The binder covers a mostly helical surface on its target, the dimerisation and phosphoacceptor domain-containing histidine kinase protein from Alienimonas. Leucines, methionines and glycines run through the middle of this patch, with charged and polar side chains around them. The binder is a nanobody, whose three variable loops (CDR1, CDR2 and CDR3) sit on a scaffold called the framework.

Target sequence: MSLPPASPDPDRLRQLGHDVKTYLGIVTMGLELLPALRDDPAQFDAMLAEIRSEGIAPLRELVAELAGDAAA

Starting nanobody: QVQLVESGGGLVQAGGSLRLSCAASGFISEASWTHWYRQAPGKEREWVAAITYDGRSKHYADSVKGRFTISRDNAKNTVYLQMNSLKPEDTAVYYCNVAQIGEDLGVEDYWGQGTQVTVSA

Backbone model:
């Protein structure tokens, strides 16, 4: 809720909360599953890739947008 | 406030098939993951399969890969585990678990009561 002052639109804040939960969920649940996959390198690597591409990367983009770190 | 009810367990001969269902009531987040676990007598519970809410990501334990398929029907709030080519070592109580990120951004875990699967030689 301590977002930059560009627009405190309630619908934008609600979508932001949904997106955070989505990306955090992928990271959290993906990491919890990795130990079960450690003897299956193909699935282990696929899970790591999913954590990075669907969780971490979108979270980084979201945080960059909120912090005003968008590339010039 | 999620309640999960598993069904579809039973007795089946080796080589046979069963389809388990996990019916959910209450709010299921679009960010949730649904898992199947199993526990054989005298053994620790082990993870079997996982599916994301949108069904695009599915993962399987090595021991069931190629034989079990996880799927979901979000209109019915139900996740399925299709178990083919069953072996006696698949005998266990099968549990459904939903994990989701709650309002405090912590993980909420919900568990069903389990359904018995018995595979005879």
């Amino acid at each position: 809720m301590s977002l930059p002052p560009a627009s405190p639109d309630p619908d934008r804040l609600r979508q932001l909360g949904h997106d955070v939960k989505t990306y955090l969920g992928i990271v959290t649940m993906g990491l919890e599953l990795l130990p079960a996959l450690r003897d299956d390198p193909a699935q282990f690597d696929a899970m790591l890739a999913e954590i990075r591409s669907e969780g971490i990367a979108p979270l980084r983009e979201l945080v960059a947008e909120l912090a005003g770190d968008a590339a010039a | 406030q999620v309640q999960l009810v598993e069904s579809g367990g039973g007795l089946v001969q080796a080589g046979g098939s069963l389809r388990l269902s996990c019916a959910a009531s209450g709010f299921i987040s679009e960010a949730s993951w649904t898992h199947w676990y199993r526990q054989a007598p005298g053994k620790e519970r082990e993870w079997v399969a996982a599916i994301t809410y949108d069904g695009r990501s599915k993962h399987y334990a090595d021991s069931v890969k190629g034989r079990f398929t996880i799927s979901r029907d979000n209109a019915k709030n139900t996740v399925y585990l299709q178990m083919n080519s069953l072996k006696p070592e698949d005998t266990a109580v099968y549990y459904c678990n939903v994990a989701q990120i709650g309002e405090d951004l912590g993980v909420e875990d919900y568990w069903g009561q389990g359904t018995q699967v018995t595979v005879s030689a």

Residues are numbered sequentially along each chain, without an antibody numbering scheme. Every structure and binding effect here comes from computation, not from measurement. Each candidate makes one or more swaps in the binder and is compared with the best design so far.

Does W33R, in CDR1, weaken or strengthen binding to the target? Prediction: it strengthens binding greatly. The tryptophan rests against the target's M29 and M47. Arginine keeps both contacts, adds the target's L33 and forms a salt bridge with its E50. A long, greasy stem with a charged tip probably suits this spot, where hydrophobic residues lie beside an acid. Smaller contacts come and go elsewhere, and W33R is carried forward.

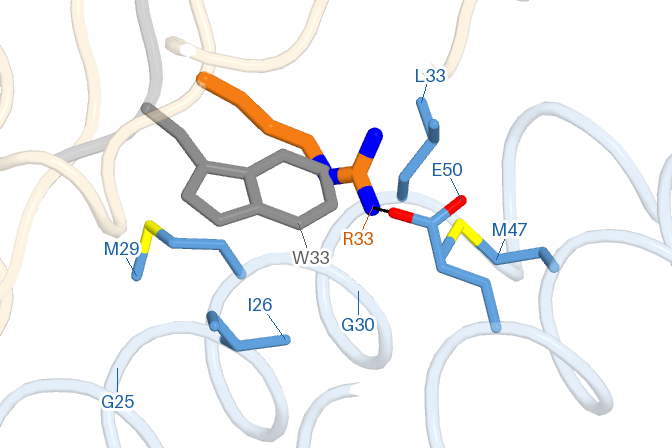
W33R near the target's M29, L33, M47 and E50, with the old side chain in gray, the new one in orange and target residues in blue. Dashes in these pictures mark polar contacts in a single prediction; the discussion ignores those that don't recur across predictions.

Is the binder improved by R56K, in CDR2? Prediction: it appears not; little changes. The arginine's salt bridge to the target's E54 disappears, and lysine finds no lasting partner. The binder's E103 also loses its bridge to the target's K21. Neither pairing seems essential, and R56 stays.

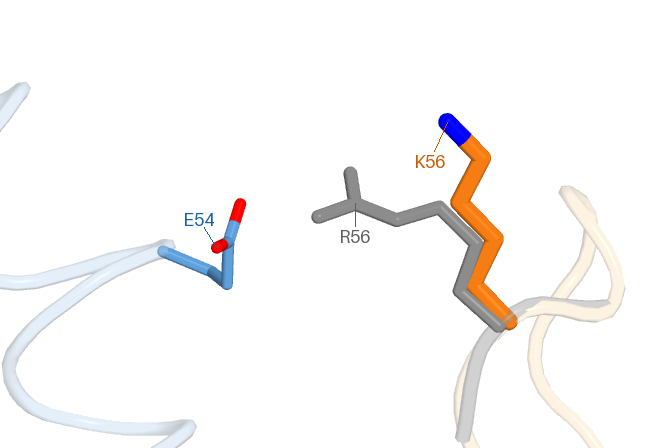
R56K and the target's E54.

What is the expected outcome of A31S in CDR1 with I101L and E103D in CDR3? Prediction: probably improved binding. Serine lies against the target's T22, G25 and I26, as alanine did, and aspartate keeps the salt bridge to its K21. Leucine retains the target's G25 and T28 but trades M29 for L24. It may fit this stretch of helix better, though no swap can be credited alone. All three are kept.

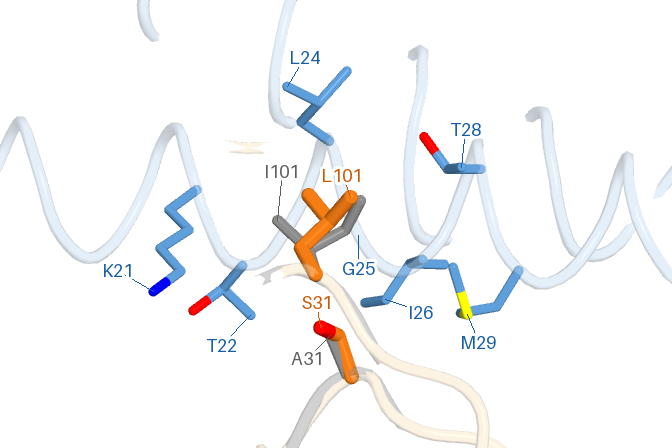
A31S and I101L along the target's T22, L24, G25, I26, T28 and M29.

Is the R33S version a better binder than the best design so far? Prediction: no, it is a far poorer one. Serine only grazes the target's M29, and the contacts with its L33, M47 and E50 vanish. Losing both hydrophobic reach and the salt bridge is the likely cost, so arginine remains.

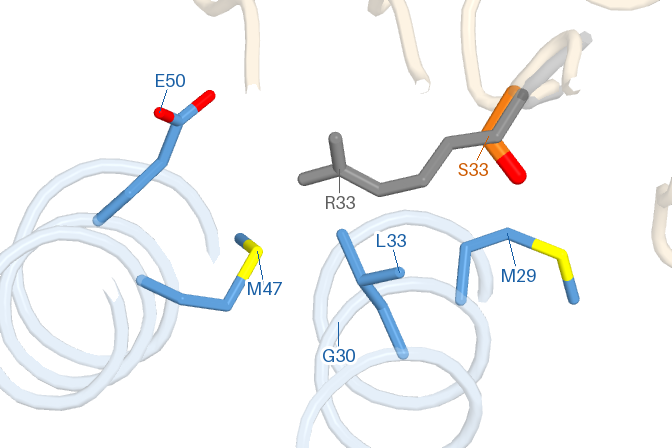
R33S facing the target's M29, L33, M47 and E50.

Does G102I, in CDR3, make the binder stickier? Prediction: no, less sticky. The glycine's backbone hydrogen-bonds to the target's K21, while isoleucine makes no reliable contact. Glycine can adopt backbone angles that a branched residue resists, which may be what lets the loop offer that bond. G102 stays.

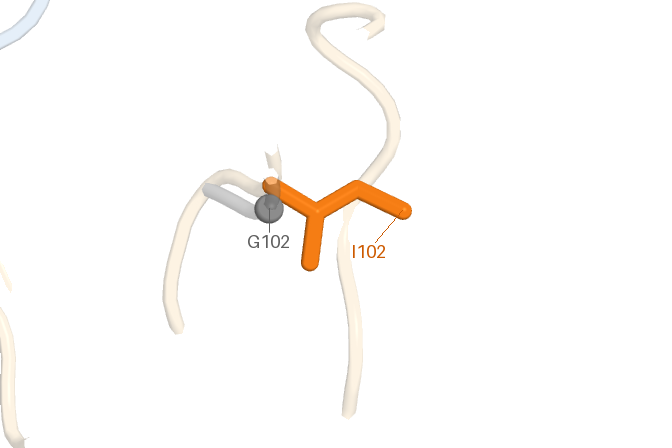
G102I, with no target residue close enough to be drawn.

If we swap in S57T in CDR2 and L101F in CDR3, does the binder hold on any differently? Prediction: yes, it loses much of its hold. Position 57 gives up its hydrogen bond to the target's E50 and touches M29 instead. Phenylalanine keeps the target's L24 and T28 but loses G25. The whole binder shifts, and its S31 leaves the target's T22, G25 and I26. The ring may be too bulky here, but either swap could be responsible, and both are dropped.

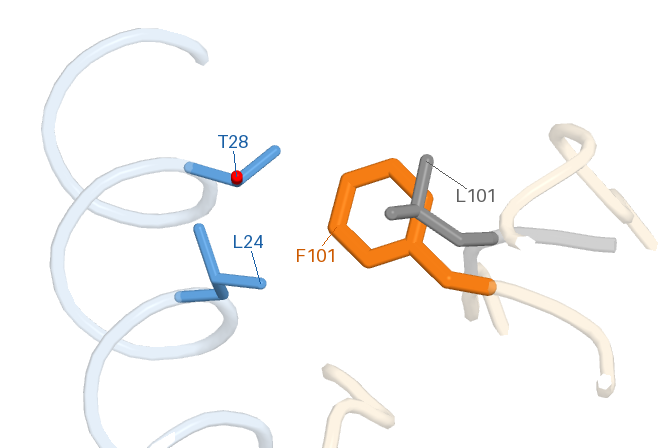
L101F beside the target's L24 and T28, with the old binder laid onto the new pose.

Do E30D, S57E and D109R, one in each loop, weaken or strengthen binding? Prediction: together they weaken it. The shorter D30 loses a faint touch on the target's H18 and T22. R109 turns an acid-to-acid encounter with the target's E32 into a salt bridge, but E57 replaces a hydrogen bond to the target's E50 with just such an encounter. That repulsion, along with contacts lost by the binder's S31, may outweigh the gain. None is kept.

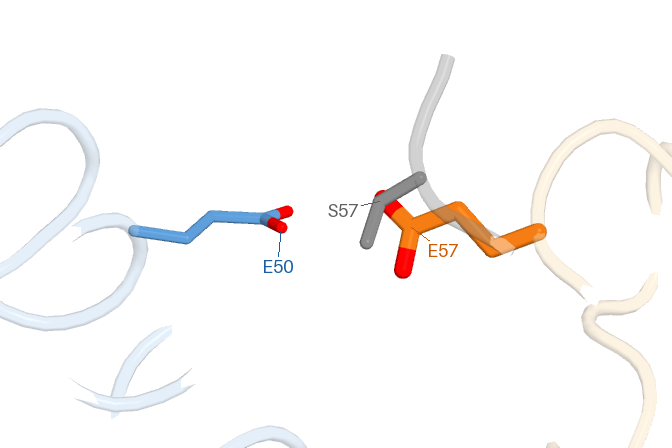
S57E next to the target's E50.

Is the binder improved by Q100N and L105I, both in CDR3? Prediction: it appears not; binding worsens. Position 100 only brushes the target's M29 with either side chain, while position 105 moves from the target's K21 to its L24. These modest changes do not clearly explain the decline, and the pair is set aside.

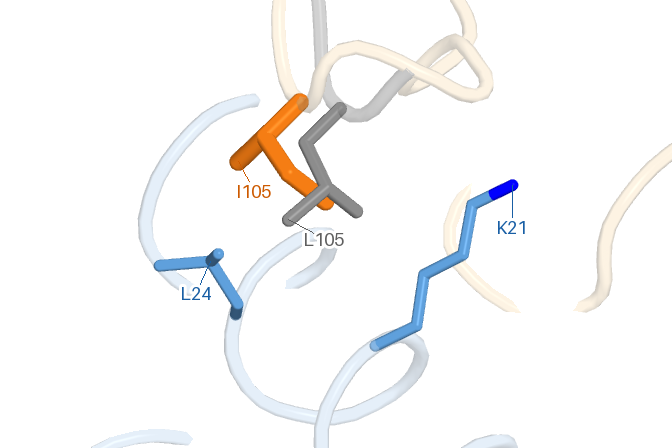
L105I near the target's K21 and L24.

What is the expected outcome of A50K, in CDR2? Prediction: probably much diminished binding. Alanine's methyl group sits against the target's L33. With lysine, the modelling cannot settle on a trustworthy arrangement of the complex, so there are no new contacts to read. A long, charged side chain plausibly has no room here. A50 stays.

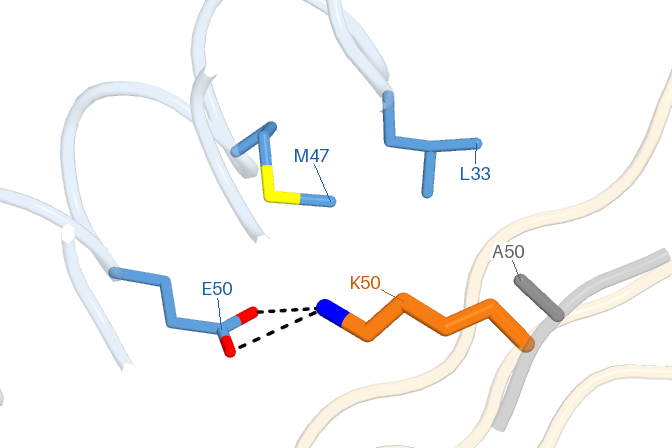
A50K with the target's L33, M47 and E50.

Does R33L with S57H give a better binder? Prediction: no, a poorer one. Leucine still meets the target's M29 and L33, but loses M47 and the salt bridge to E50. Histidine preserves the hydrogen bond from position 57 to the target's E50 and also leans against that residue. The missing arginine is the likelier cause, although the swaps are not separated. Neither is adopted.

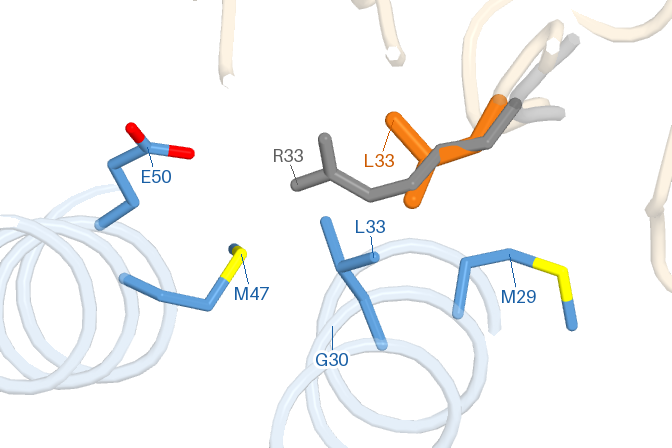
R33L among the target's M29, L33, M47 and E50.

Does A50V make the binder stickier? Prediction: no, far less sticky. Valine touches the target's L33 just as alanine does, but the binder's R33 loses its own contact with that leucine. Even two extra methyl groups seem enough to crowd this part of the interface, so alanine is retained.

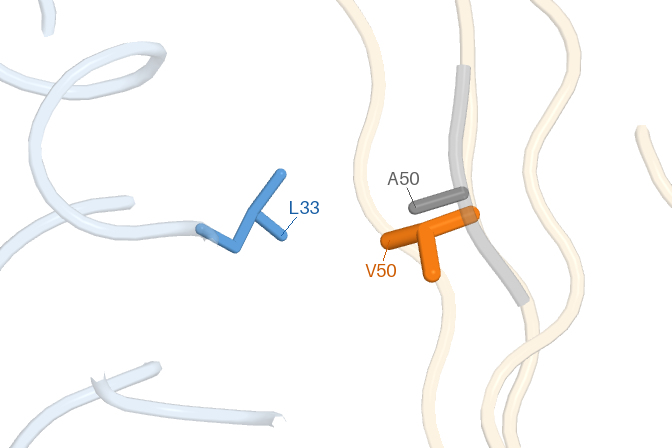
A50V against the target's L33.

With T52N in CDR2 and D109H in CDR3, does the binder hold on any differently? Prediction: yes, it holds on better. Position 52 stays at the fringe of the target's E50, and the binder's R33 slips off the target's M29. The clearer change is at 109, where an aspartate uncomfortably near the target's E32 becomes a histidine that hydrogen-bonds to it. Relieving that repulsion is a plausible explanation, though neither swap is tested alone. Both are carried forward.

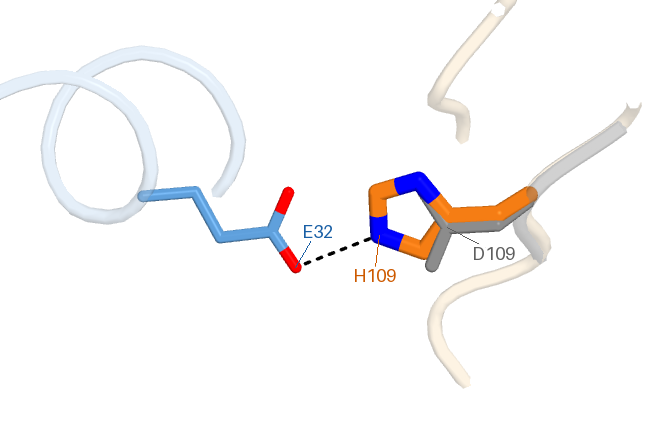
D109H beside the target's E32.

Does A50L weaken or strengthen binding? Prediction: it weakens binding sharply. Leucine still touches the target's L33, but CDR1 suffers: the binder's E30 loses the target's H18 and T22, and S31 loses the target's I26. As with lysine and valine, extra bulk seems to keep the binder from seating properly. A50 remains.

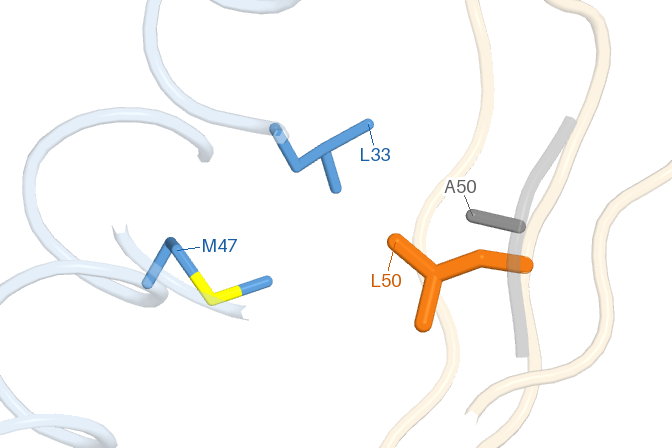
A50L near the target's L33 and M47.

Is the binder improved by A99K, L105Y and H109F, all in CDR3? Prediction: it appears not; binding stays about level. Phenylalanine gives up the hydrogen bond to the target's E32, while lysine, replacing an alanine that hardly reached it, forms a salt bridge there. Tyrosine keeps the target's K21 and adds L24. Gains and losses may cancel, with E32 simply changing partners. The best design so far is unchanged.

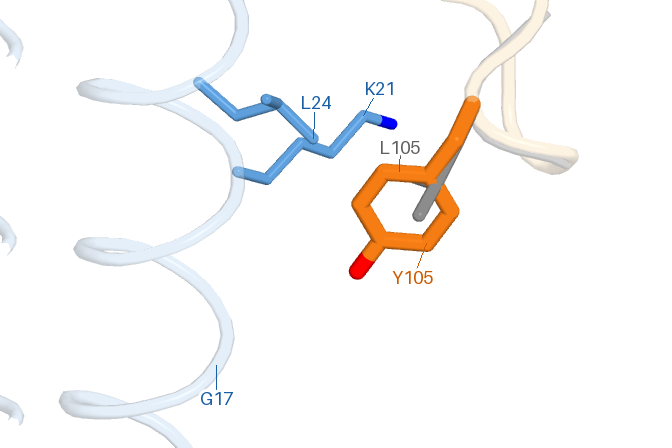
L105Y by the target's G17, K21 and L24.

What is the expected outcome of S31G, R33S and L101D? Prediction: probably much diminished binding. Glycine only skims the target's K21 and G25, where serine lay against T22, G25 and I26. S33 touches the target's M29 but abandons L33, M47 and E50, and D101 leaves the patch around the target's L24. The binder also shifts position. R33S is already predicted to be very costly alone, so the share of the other two is unclear. All are dropped.

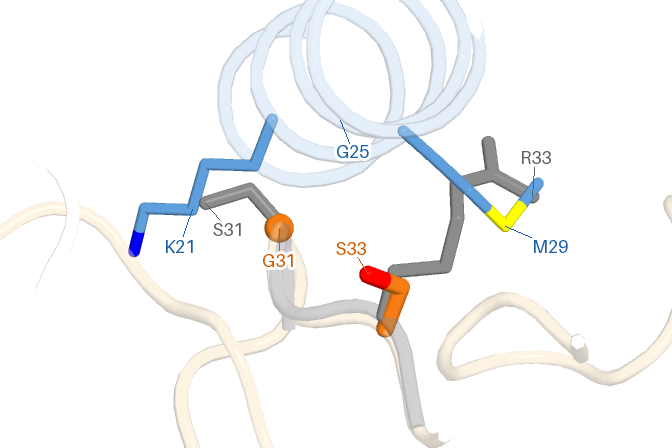
S31G and R33S near the target's K21, G25 and M29, with the old binder laid onto the new pose.

Does A50V with L101R make a better binder? Prediction: no, a far poorer one. Valine stays against the target's L33 and again parts the binder's R33 from it. Arginine at 101 leaves the target's L24, G25 and T28 for K21, another positive side chain. That looks unfavorable, but A50V by itself could account for the result. Neither is kept.

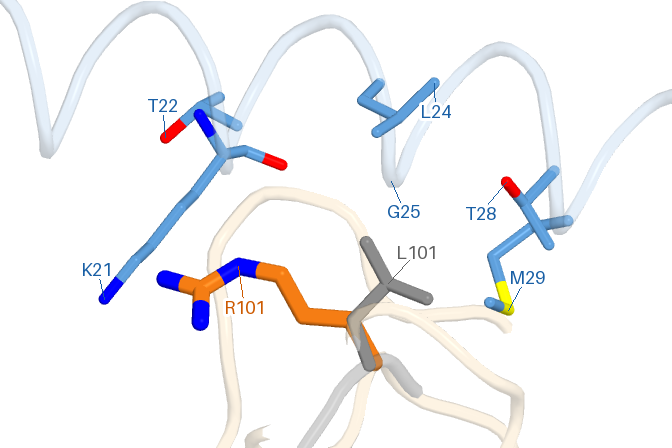
L101R with the target's K21, L24, G25 and T28.

Does Q100L, in CDR3, make the binder stickier? Prediction: no, about equally sticky. Leucine, like glutamine, makes only glancing contact with the target's M29, so its greasiness probably has little to work with. The binder's L105 gains the target's L24, while R33 loses the target's L33. Q100 stays.

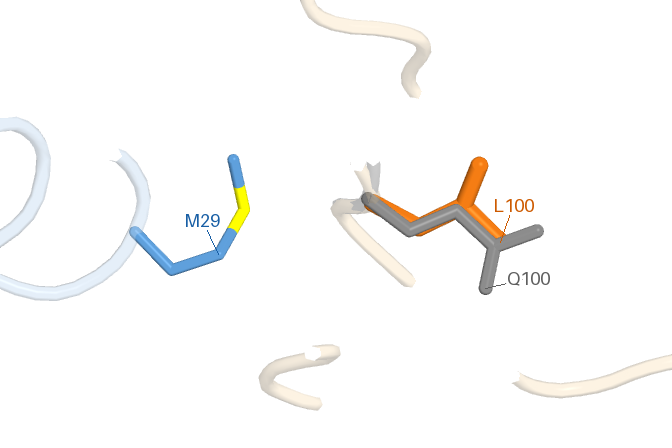
Q100L near the target's M29.

If we swap in S31N, H59F and D103P, one in each loop, does the binder hold on any differently? Prediction: not really; much the same as before. Phenylalanine keeps the target's L33, L37 and M47 and adds A46, trading a hydrogen bond to Q43 for simple contact. Asparagine keeps the target's T22 and G25 but loses I26, and position 103 remains marginal to its K21. The ring's wider reach may offset small losses elsewhere. These swaps are not adopted.

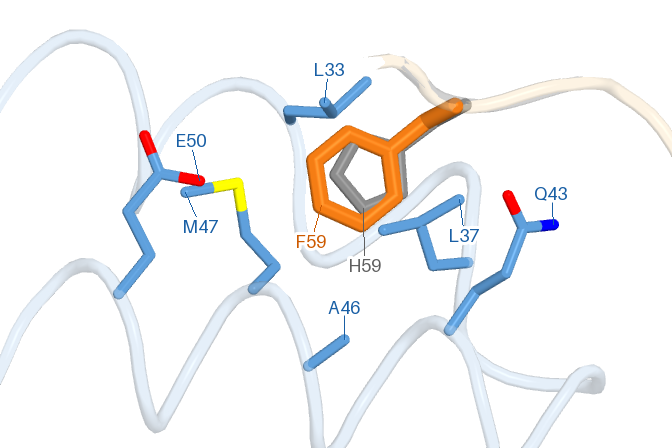
H59F among the target's L33, L37, Q43, A46 and M47.

The best design overall carries A31S, W33R, T52N, I101L, E103D and D109H. It is predicted to bind far better than the start, with a confidently modelled interface.

Final nanobody: QVQLVESGGGLVQAGGSLRLSCAASGFISESSRTHWYRQAPGKEREWVAAINYDGRSKHYADSVKGRFTISRDNAKNTVYLQMNSLKPEDTAVYYCNVAQLGDDLGVEHYWGQGTQVTVSA

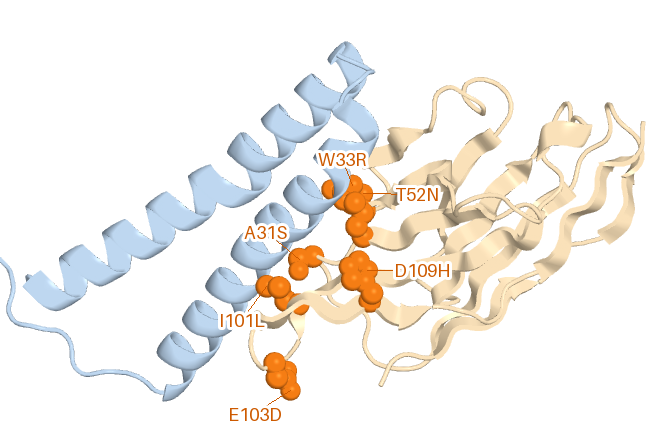
The whole final complex, with the target in pale blue, the binder in pale orange and side chains that differ from the start as orange spheres.

So what does this target want? Most clearly, the predictions favor arginine at binder position 33, spanning the target's L33 and M47 to pair with E50, and a small alanine at position 50. They also favor glycine at 102. With less certainty, since these swaps come in groups, they favor a small residue at 31 and leucine at 101 along the helix around the target's G25, and hydrogen-bond donors at 57 and 109 for its E50 and E32. The binder's W47 and H59 cover the target's L33 and L37, and its framework Y60 and K65 meet the target's Q43 and D40, although of these only H59 is ever varied.

The predictions argue against added bulk at binder position 50 and a short side chain at 33. More tentatively, they discourage aromatic or charged residues at 101 and acids facing the target's E32 or E50.